A protein surface that mixes oily side chains with acids and bases sets a binder two tasks: to cover the nonpolar atoms, and to avoid burying charges without partners. Here that surface lies on the strands and loops of a YlmC/YmxH family sporulation protein from Caldibacillus debilis, and the binder is a nanobody. Every structure here is a model, and every gain, loss or tie is calculated rather than measured.

Target sequence: MYFFQLQAKEIINMTDGRRLGVVVDLDIEPESGKIKSLIVRKRFSLRNRKDGKEEYVIPWSGILKIGEDVLFVRLNDGGKRKI

Starting nanobody: QVQLVESGGGLVQAGGSLRLSCAASGSVSSRLLRGWYRQAPGKQRELVAAIFRDGETEYADSVKGRFTISRDNAKNTVYLQMNSLKPGDTAVYYCNLYGKIGKEAVLYWGQGTQVTVSS

The predicted pose of the binder on its target:
Amino acid sequence: MYFFQLQAKEIINMTDGRRLGVVVDLDIEPESGKIKSLIVRKRFSLRNRKDGKEEYVIPWSGILKIGEDVLFVRLNDGGKRKI
Amino acid sequence: QVQLVESGGGLVQAGGSLRLSCAASGSVSSRLLRGWYRQAPGKQRELVAAIFRDGETEYADSVKGRFTISRDNAKNTVYLQMNSLKPGDTAVYYCNLYGKIGKEAVLYWGQGTQVTVSS
Repeated sequence: MYFFQLQAKEIINMTDGRRLGVVVDLDIEPESGKIKSLIVRKRFSLRNRKDGKEEYVIPWSGILKIGEDVLFVRLNDGGKRKI
Repeated sequence: QVQLVESGGGLVQAGGSLRLSCAASGSVSSRLLRGWYRQAPGKQRELVAAIFRDGETEYADSVKGRFTISRDNAKNTVYLQMNSLKPGDTAVYYCNLYGKIGKEAVLYWGQGTQVTVSS
């Protein structure tokens, strides 16, 4: 899977059913090359310019299901409002 | 555009059963996930059960073994069979649908149905 394909997916938090946004960055362990976390932010739009400051750090282990168009994750209270 | 209509809520004695239904009207290109969430007063909305497009299911630990999600794709309806109900199951229950319109993922919520479990 190419990174562009991952970035095209909408991230859904299964814990509360909210749309978190899309992947904007990865936190990679340099020694292993493994992905530690996804960095997720809402897409920019004129309607949600203030919401674009919210950023979530989602551990790779928090991914429940990878769909074609959607990534389902389980994120409890941690990782909210990183910026 | 999709509308979701929940039904089957109400008042029930502890130990009883209810079956919730959530009918979808309108069209999406595909249906990726159907789910049930609940929210009690003063609490955050929480997952109860979900069924993915491939038929795989997910349940909250608090309802495993008591609740069953199922679907009838021909009727565009998802069900939640709730058995062995406890007062702690009292909440407004919402269904949702994650789907596609073209290439774009979309999320719909129902307006909710009240479930009240008396001791």

Numbering runs sequentially along each chain, without an antibody scheme. All mutations are in the nanobody. Each mutant is compared with its parent, the best design so far, which is initially the starting nanobody.

## Mutant 1: positions 52, 98 and 107

Phe52 in CDR2 rests on target Met14, Lys65 and Phe72. In CDR3, Tyr98 touches target Ile12 and hydrogen-bonds to the Gly17 backbone, while Leu107 grazes target Gly17 and Arg19. What do Phe52Leu, Tyr98Phe and Leu107Gln do together?

Predicted binding is weaker, and the parent stays. The model finds no reliable pose, so contacts cannot say which mutation is responsible.

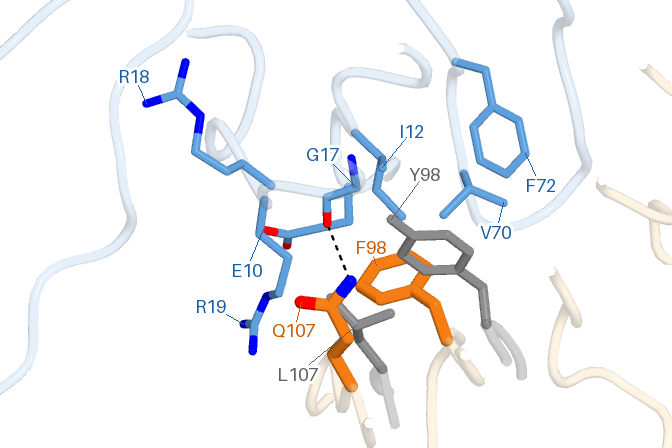
Tyr98Phe and Leu107Gln near target Ile12, Gly17 and Arg19, with old side chains gray, new ones orange and target residues blue. Here and below, any dashes link polar atoms that lie close in one sampled model; some don't hold up in repeat predictions, and the text doesn't count them.

## Mutant 2: positions 98 and 107

Tyr98 and Leu107 both lie by target Gly17. How does Tyr98Met with Leu107Glu compare?

Computed binding is about level, so neither is kept. Met98 contacts target Ile12 and Gly17 without the hydrogen bond, and Glu107 forms a salt bridge with target Arg19. Meanwhile, binder Lys100 loses its bridge to target Asp69 and nears the like-charged target Arg43. Gains and losses may cancel.

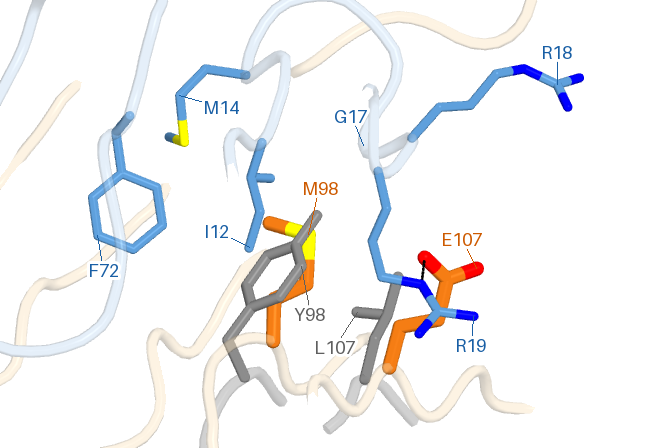
Tyr98Met and Leu107Glu near target Ile12, Gly17 and Arg19.

## Mutant 3: position 98

Tyr98Phe alone removes just the hydroxyl from the residue that hydrogen-bonds to target Gly17. What follows?

Predicted affinity is higher, and this mutant becomes the parent. Phe98 lies against target Glu10, Ile12, Arg19 and Val70. Without a hydroxyl to satisfy, the ring probably settles more fully onto nonpolar atoms, including the carbon stems of the charged residues. Mutant 1's decline therefore points to its other two mutations.

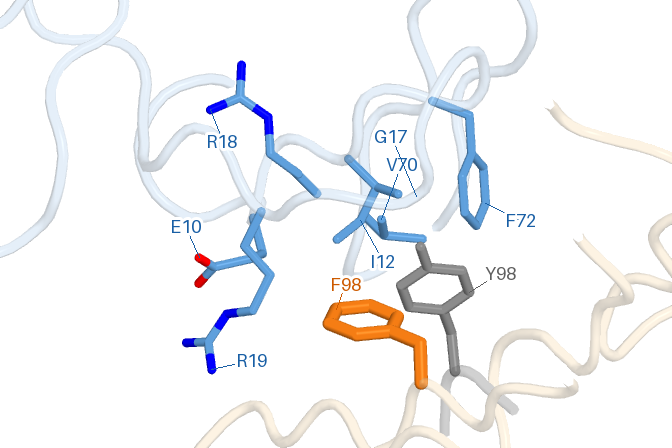
Tyr98Phe with target Glu10, Ile12, Arg19 and Val70.

## Mutant 4: position 53

Arg53 in CDR2 has no lasting contact with the target. Does reversing its charge with Arg53Glu matter?

Predicted binding is essentially unchanged, and the parent stands. Glu53 finds no partner either, which probably explains the indifference, although binder Ala105 loses contact with target Glu10.

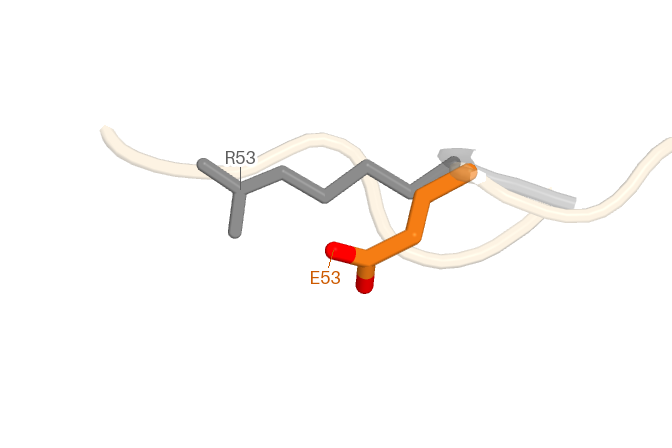
Arg53Glu, with no target residue close enough to draw.

## Mutant 5: positions 32, 52 and 106

Leu32 in CDR1 brushes target Asp69 and Phe72, Phe52 covers target Met14, Lys65 and Phe72, and Val106 in CDR3 just reaches target Arg19. What comes of Leu32Tyr, Phe52Tyr and Val106Gly?

Predicted affinity hardly moves, leaving the parent in place. Tyr32 hydrogen-bonds to target Asp69 and leans on Val70, while Tyr52 keeps the old ring's partners. Losses elsewhere, including binder Phe98's contact with target Arg19, may offset the gain.

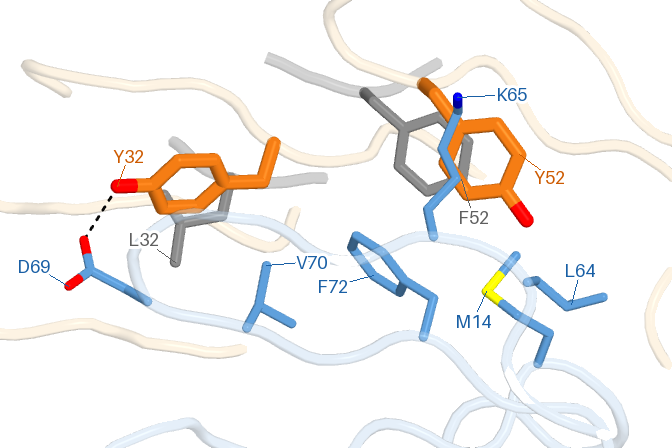
Phe52Tyr and Leu32Tyr with target Met14, Lys65, Asp69, Val70 and Phe72.

## Mutant 6: positions 33 and 52

Leu33 in CDR1 and Phe52 both touch target Met14 and Phe72. What if Leu33Phe and Phe52Leu exchange their side chains?

The exchange is predicted to weaken binding and is dropped. Both residues still reach target Phe72, but neither touches Met14, and binder Asp54 loses its salt bridge with target Lys65. Ring placement seems to matter even when composition is unchanged.

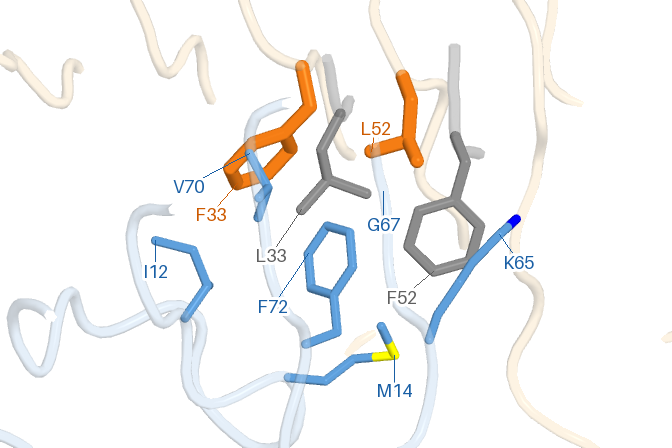
Phe52Leu and Leu33Phe near target Ile12, Met14, Lys65 and Phe72.

## Mutant 7: positions 32, 50 and 98

Leu32 skims target Asp69 and Phe72, Ala50 in CDR2 skims target Met14, and Phe98 spans target Glu10, Ile12, Arg19 and Val70. How do Leu32Asn, Ala50Tyr and Phe98Leu fare?

Computed binding goes down, so the parent remains. Tyr50 reaches target Phe72, but Asn32 holds no contact and Leu98 retains only target Ile12 and Val70. Reduced coverage at 98 is one plausible cause.

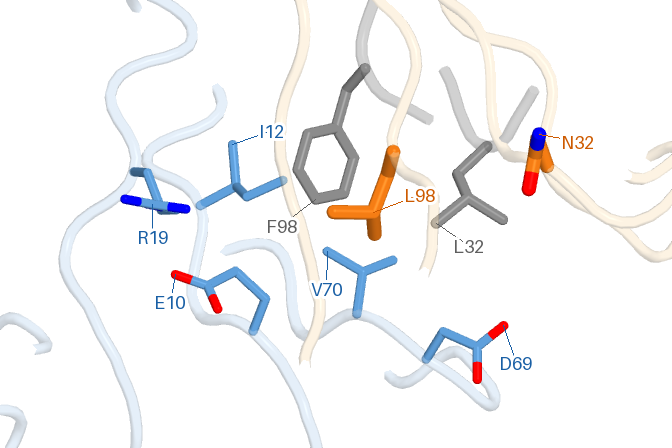
Phe98Leu and Leu32Asn near target Ile12, Asp69 and Val70.

## Mutant 8: positions 50 and 107

Ala50 sits just within reach of target Met14, and Leu107 now rests on target Arg19. What is the effect of Ala50Met with Leu107Ile?

Predicted affinity is lower, and both are discarded. Met50 contacts target Met14 and Phe72, and Ile107 keeps Arg19, but the pose shifts. As in mutant 7, binder Leu33 loses target Met14 and binder Glu58 loses target Leu64. Bulk at 50 may displace its neighbors.

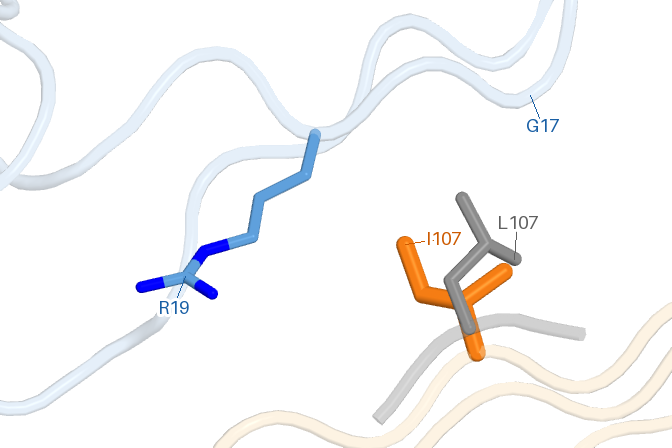
Leu107Ile beside target Gly17 and Arg19.

## Mutant 9: positions 33, 52 and 58

Leu33 and Phe52 share target Met14 and Phe72, while Glu58 in CDR2 touches target Leu64 and pairs with Arg74. What happens with Leu33Met, Phe52Ile and Glu58Ile?

Predicted binding is weaker; the parent is retained. Met33 and Ile52 keep only target Phe72. Ile58 picks up target Met14, Lys65 and Phe72, but the Arg74 salt bridge disappears, as does binder Asp54's bridge to Lys65. The new packing apparently cannot repay these losses.

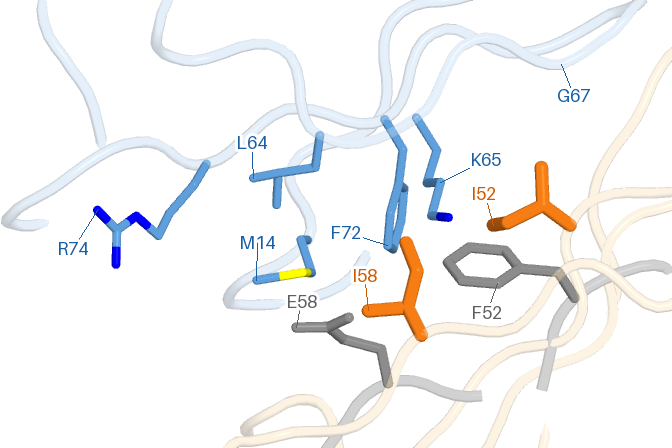
Phe52Ile and Glu58Ile near target Met14, Lys65, Phe72 and Arg74.

## Mutant 10: positions 52, 56 and 98

Phe52 and Phe98 cover the target's Met14 and Ile12 patches, respectively, and Glu56 in CDR2 pairs with target Lys65. Where do Phe52Leu, Glu56Arg and Phe98Ile lead?

Computed binding goes down sharply, and the mutant is set aside. No dependable pose emerges. Removing two rings and putting a positive charge near target Lys65 could each contribute.

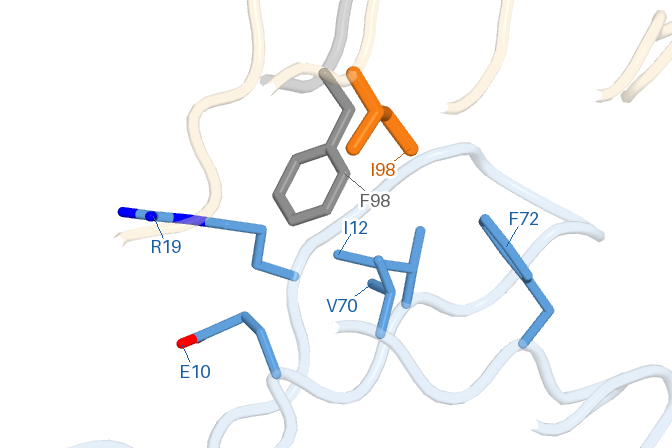
Phe98Ile near target Glu10, Ile12, Arg19 and Val70.

## Mutant 11: positions 32 and 106

Leu32 only grazes target Asp69 and Phe72, as Val106 does target Arg19. What do Leu32Val and Val106Met bring?

The pair is predicted to weaken binding and is not kept. Val32 settles on target Phe72, and Met106 has no stable contact. Binder Phe98 loses target Arg19 and binder Glu58 loses target Leu64, but mutant 5 tolerates both losses, so the contacts leave this result unexplained.

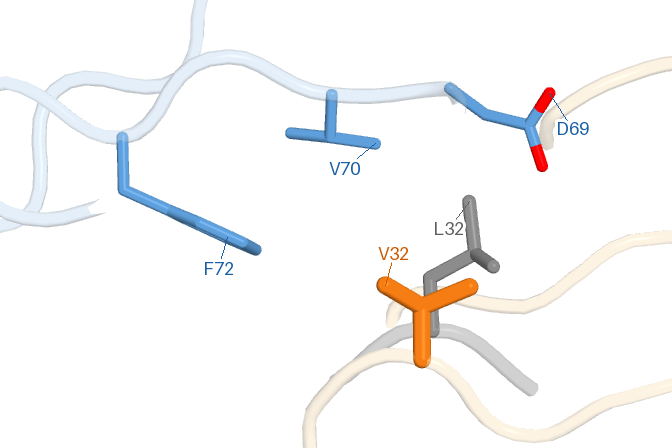
Leu32Val near target Asp69, Val70 and Phe72.

## Mutant 12: position 33

Leu33 lies on the nonpolar target residues Met14 and Phe72. How does the design respond to the charge of Leu33Glu?

Computed binding stays about the same, and so does the parent. Glu33 keeps target Phe72 but loses Met14, and target Asp69 trades its salt bridge with binder Lys100 for one with Arg53. The contacts do not clearly explain this tolerance, but leucine appears dispensable here.

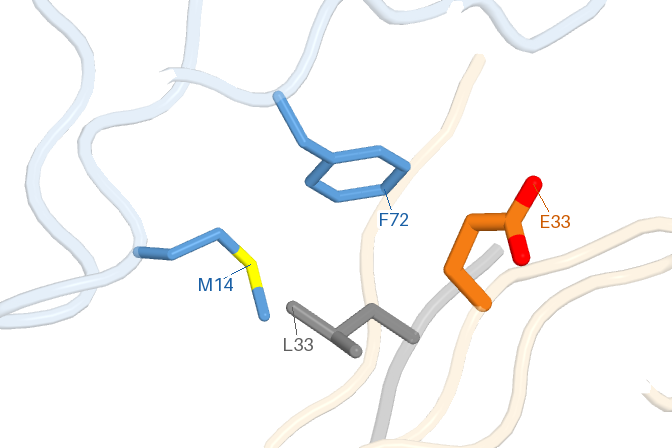
Leu33Glu beside target Met14 and Phe72.

## Mutant 13: positions 32 and 105

Leu32 lightly touches target Asp69 and Phe72. Ala105 in CDR3 contacts target Glu10, and its backbone hydrogen-bonds to target Arg19. What results from Leu32Tyr with Ala105Tyr?

Predicted binding is stronger, making this the new parent. Tyr32 hydrogen-bonds to target Asp69 and packs against it and Val70. Tyr105 keeps alanine's contacts, lies against target Asp69 and hydrogen-bonds to its backbone, while binder Lys100 loses its salt bridge there. The rings probably help by enclosing this loop, though neither is tested alone.

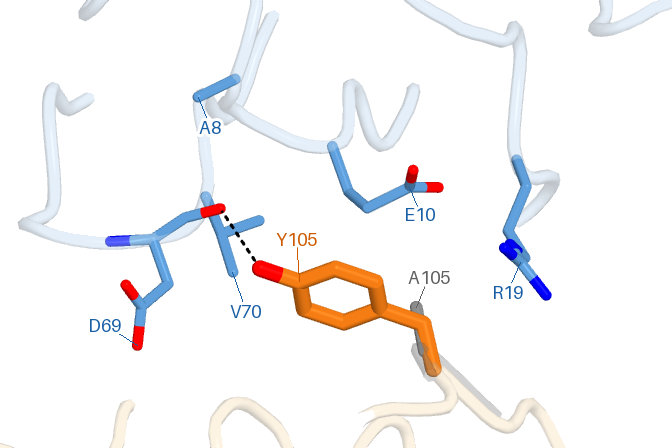
Ala105Tyr with target Glu10, Arg19, Asp69 and Val70.

## Mutant 14: positions 30, 100 and 105

Ser30 in CDR1 and Lys100 in CDR3 lack steady contacts, while Tyr105 touches target Glu10, Arg19 and Asp69. How do Ser30Arg, Lys100Leu and Tyr105Phe perform?

Computed binding goes up, and all three enter the parent. Arg30 forms a salt bridge with target Asp69, and Leu100 stays unengaged. Phe105 gives up only the hydrogen bond to the target's Asp69 backbone. Restoring a charged partner for that acid may help, but the credit cannot be divided.

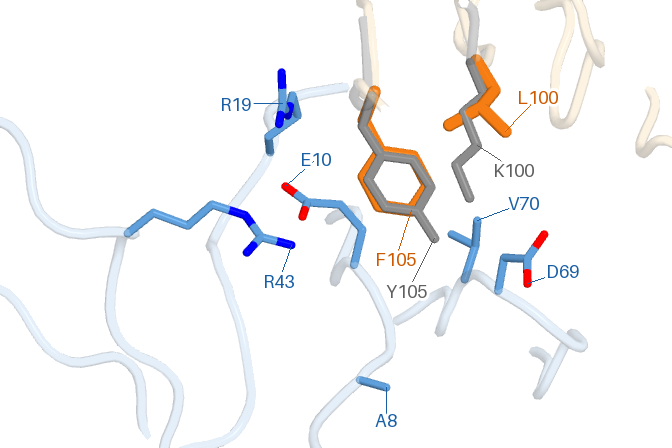
Tyr105Phe and Lys100Leu near target Glu10, Arg19, Arg43 and Asp69.

## Mutant 15: positions 33 and 52

Leu33 and Phe52 still sit over target Met14 and Phe72. What do the branched replacements Leu33Ile and Phe52Val do?

Predicted affinity is much lower, and the parent stays. No trustworthy pose is found. Since position 33 tolerates even glutamate, the likelier cause is that valine is too short to replace the ring at 52.

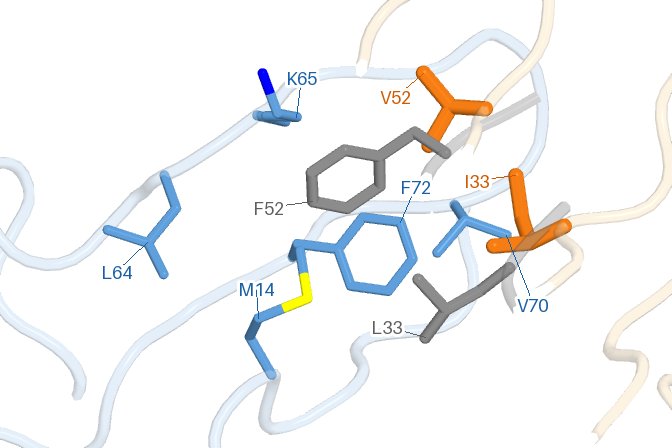
Phe52Val and Leu33Ile near target Met14, Lys65 and Phe72.

## Mutant 16: positions 54, 105 and 107

Asp54 in CDR2 pairs with target Lys65, Phe105 lies on target Glu10 and Asp69, and Leu107 touches target Arg19. What is the outcome of Asp54Phe, Phe105Tyr and Leu107Phe?

These mutations are predicted to weaken binding greatly and are dropped. Phe54 makes no lasting contact, while Tyr105 regains its hydrogen bond to the target's Asp69 backbone. Phe107 spreads across target Ile12, Gly17, Arg18 and Arg19, and binder Arg45 ends up near target Arg18. That repulsion and the lost salt bridge may outweigh the added packing.

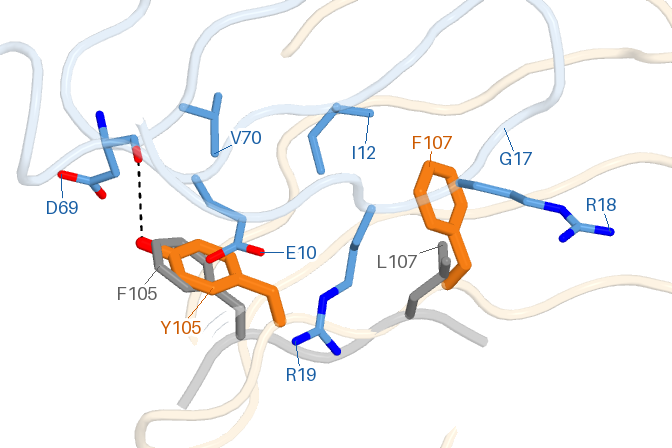
Phe105Tyr and Leu107Phe with target Glu10, Ile12, Arg18, Arg19 and Asp69.

## Mutant 17: positions 52 and 105

Phe52 covers target Met14, Lys65 and Phe72, and Phe105 covers target Glu10 and Asp69. How do Phe52Leu and Phe105Ile compare?

Predicted binding is far weaker, so the parent is kept. Ile105 preserves the same partners, but Leu52 loses target Met14, and binder Phe98 slips off target Glu10 and Val70. Flat rings may seat the interface in a way that branched chains cannot.

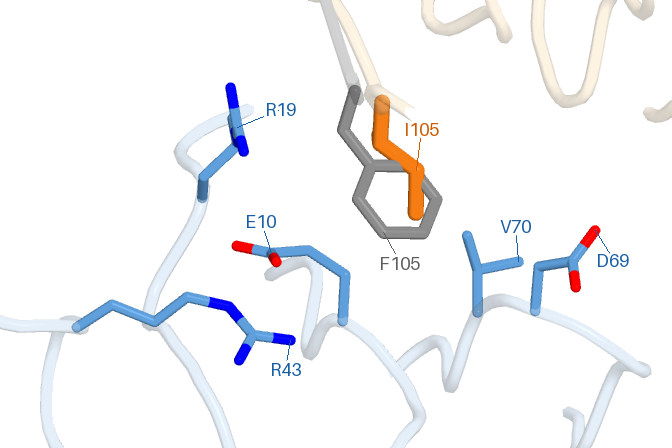
Phe105Ile near target Glu10, Arg19 and Asp69.

## Mutant 18: positions 52, 54 and 58

Phe52 packs against target Met14, Lys65 and Phe72, while Asp54 and Glu58 pair with target Lys65 and Arg74, respectively. What follows from Phe52Tyr, Asp54Gln and Glu58Phe?

Computed binding goes down steeply, and the parent stands. The pose is too uncertain to read. Because Tyr52 is tolerated in mutant 5, removing the two acids is the more probable cause.

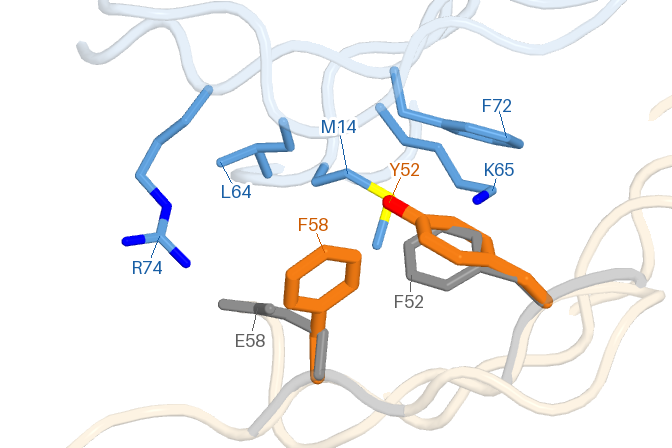
Phe52Tyr and Glu58Phe near target Met14, Lys65, Phe72 and Arg74.

## The resulting design

The best design is mutant 14, which differs from the start by Ser30Arg, Leu32Tyr, Tyr98Phe, Lys100Leu and Ala105Phe. Its predicted binding is far stronger than the starting nanobody's, and its interface is modelled with moderate confidence.

Final nanobody: QVQLVESGGGLVQAGGSLRLSCAASGSVSRRYLRGWYRQAPGKQRELVAAIFRDGETEYADSVKGRFTISRDNAKNTVYLQMNSLKPGDTAVYYCNLFGLIGKEFVLYWGQGTQVTVSS

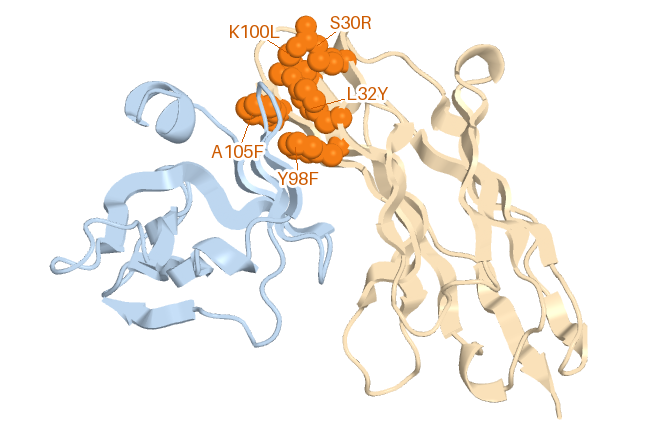
The whole final complex, with the target pale blue, the binder pale orange and side chains that differ from the start as orange spheres.

## What the predictions favor

The predictions favor aromatic rings on two target patches. Phe98 covers target Ile12, Val70 and the stems of Glu10 and Arg19, and is the only improvement isolated by a single mutation. Phe52 covers target Met14, Lys65 and Phe72; every mutant with leucine, isoleucine or valine there has lower predicted affinity, though always alongside other mutations.

Around these patches, they favor complementary charges: binder Asp54 and Glu56 for target Lys65, binder Glu58 for target Arg74, and binder Arg30 for target Asp69. Tyr32 and Phe105 add rings around that same Asp69. Beneath them, the unmutated framework residues Tyr37, Arg45 and Leu47 hydrogen-bond to the target backbone from Met14 to Gly17, and Trp109 rests on Gly17.

Positions 33 and 53 appear more forgiving. The models argue against aliphatic replacements for the rings at 52, 98 and 105, against bulk at 50, and against trading the acids at 54, 56 and 58 for neutral or positive side chains.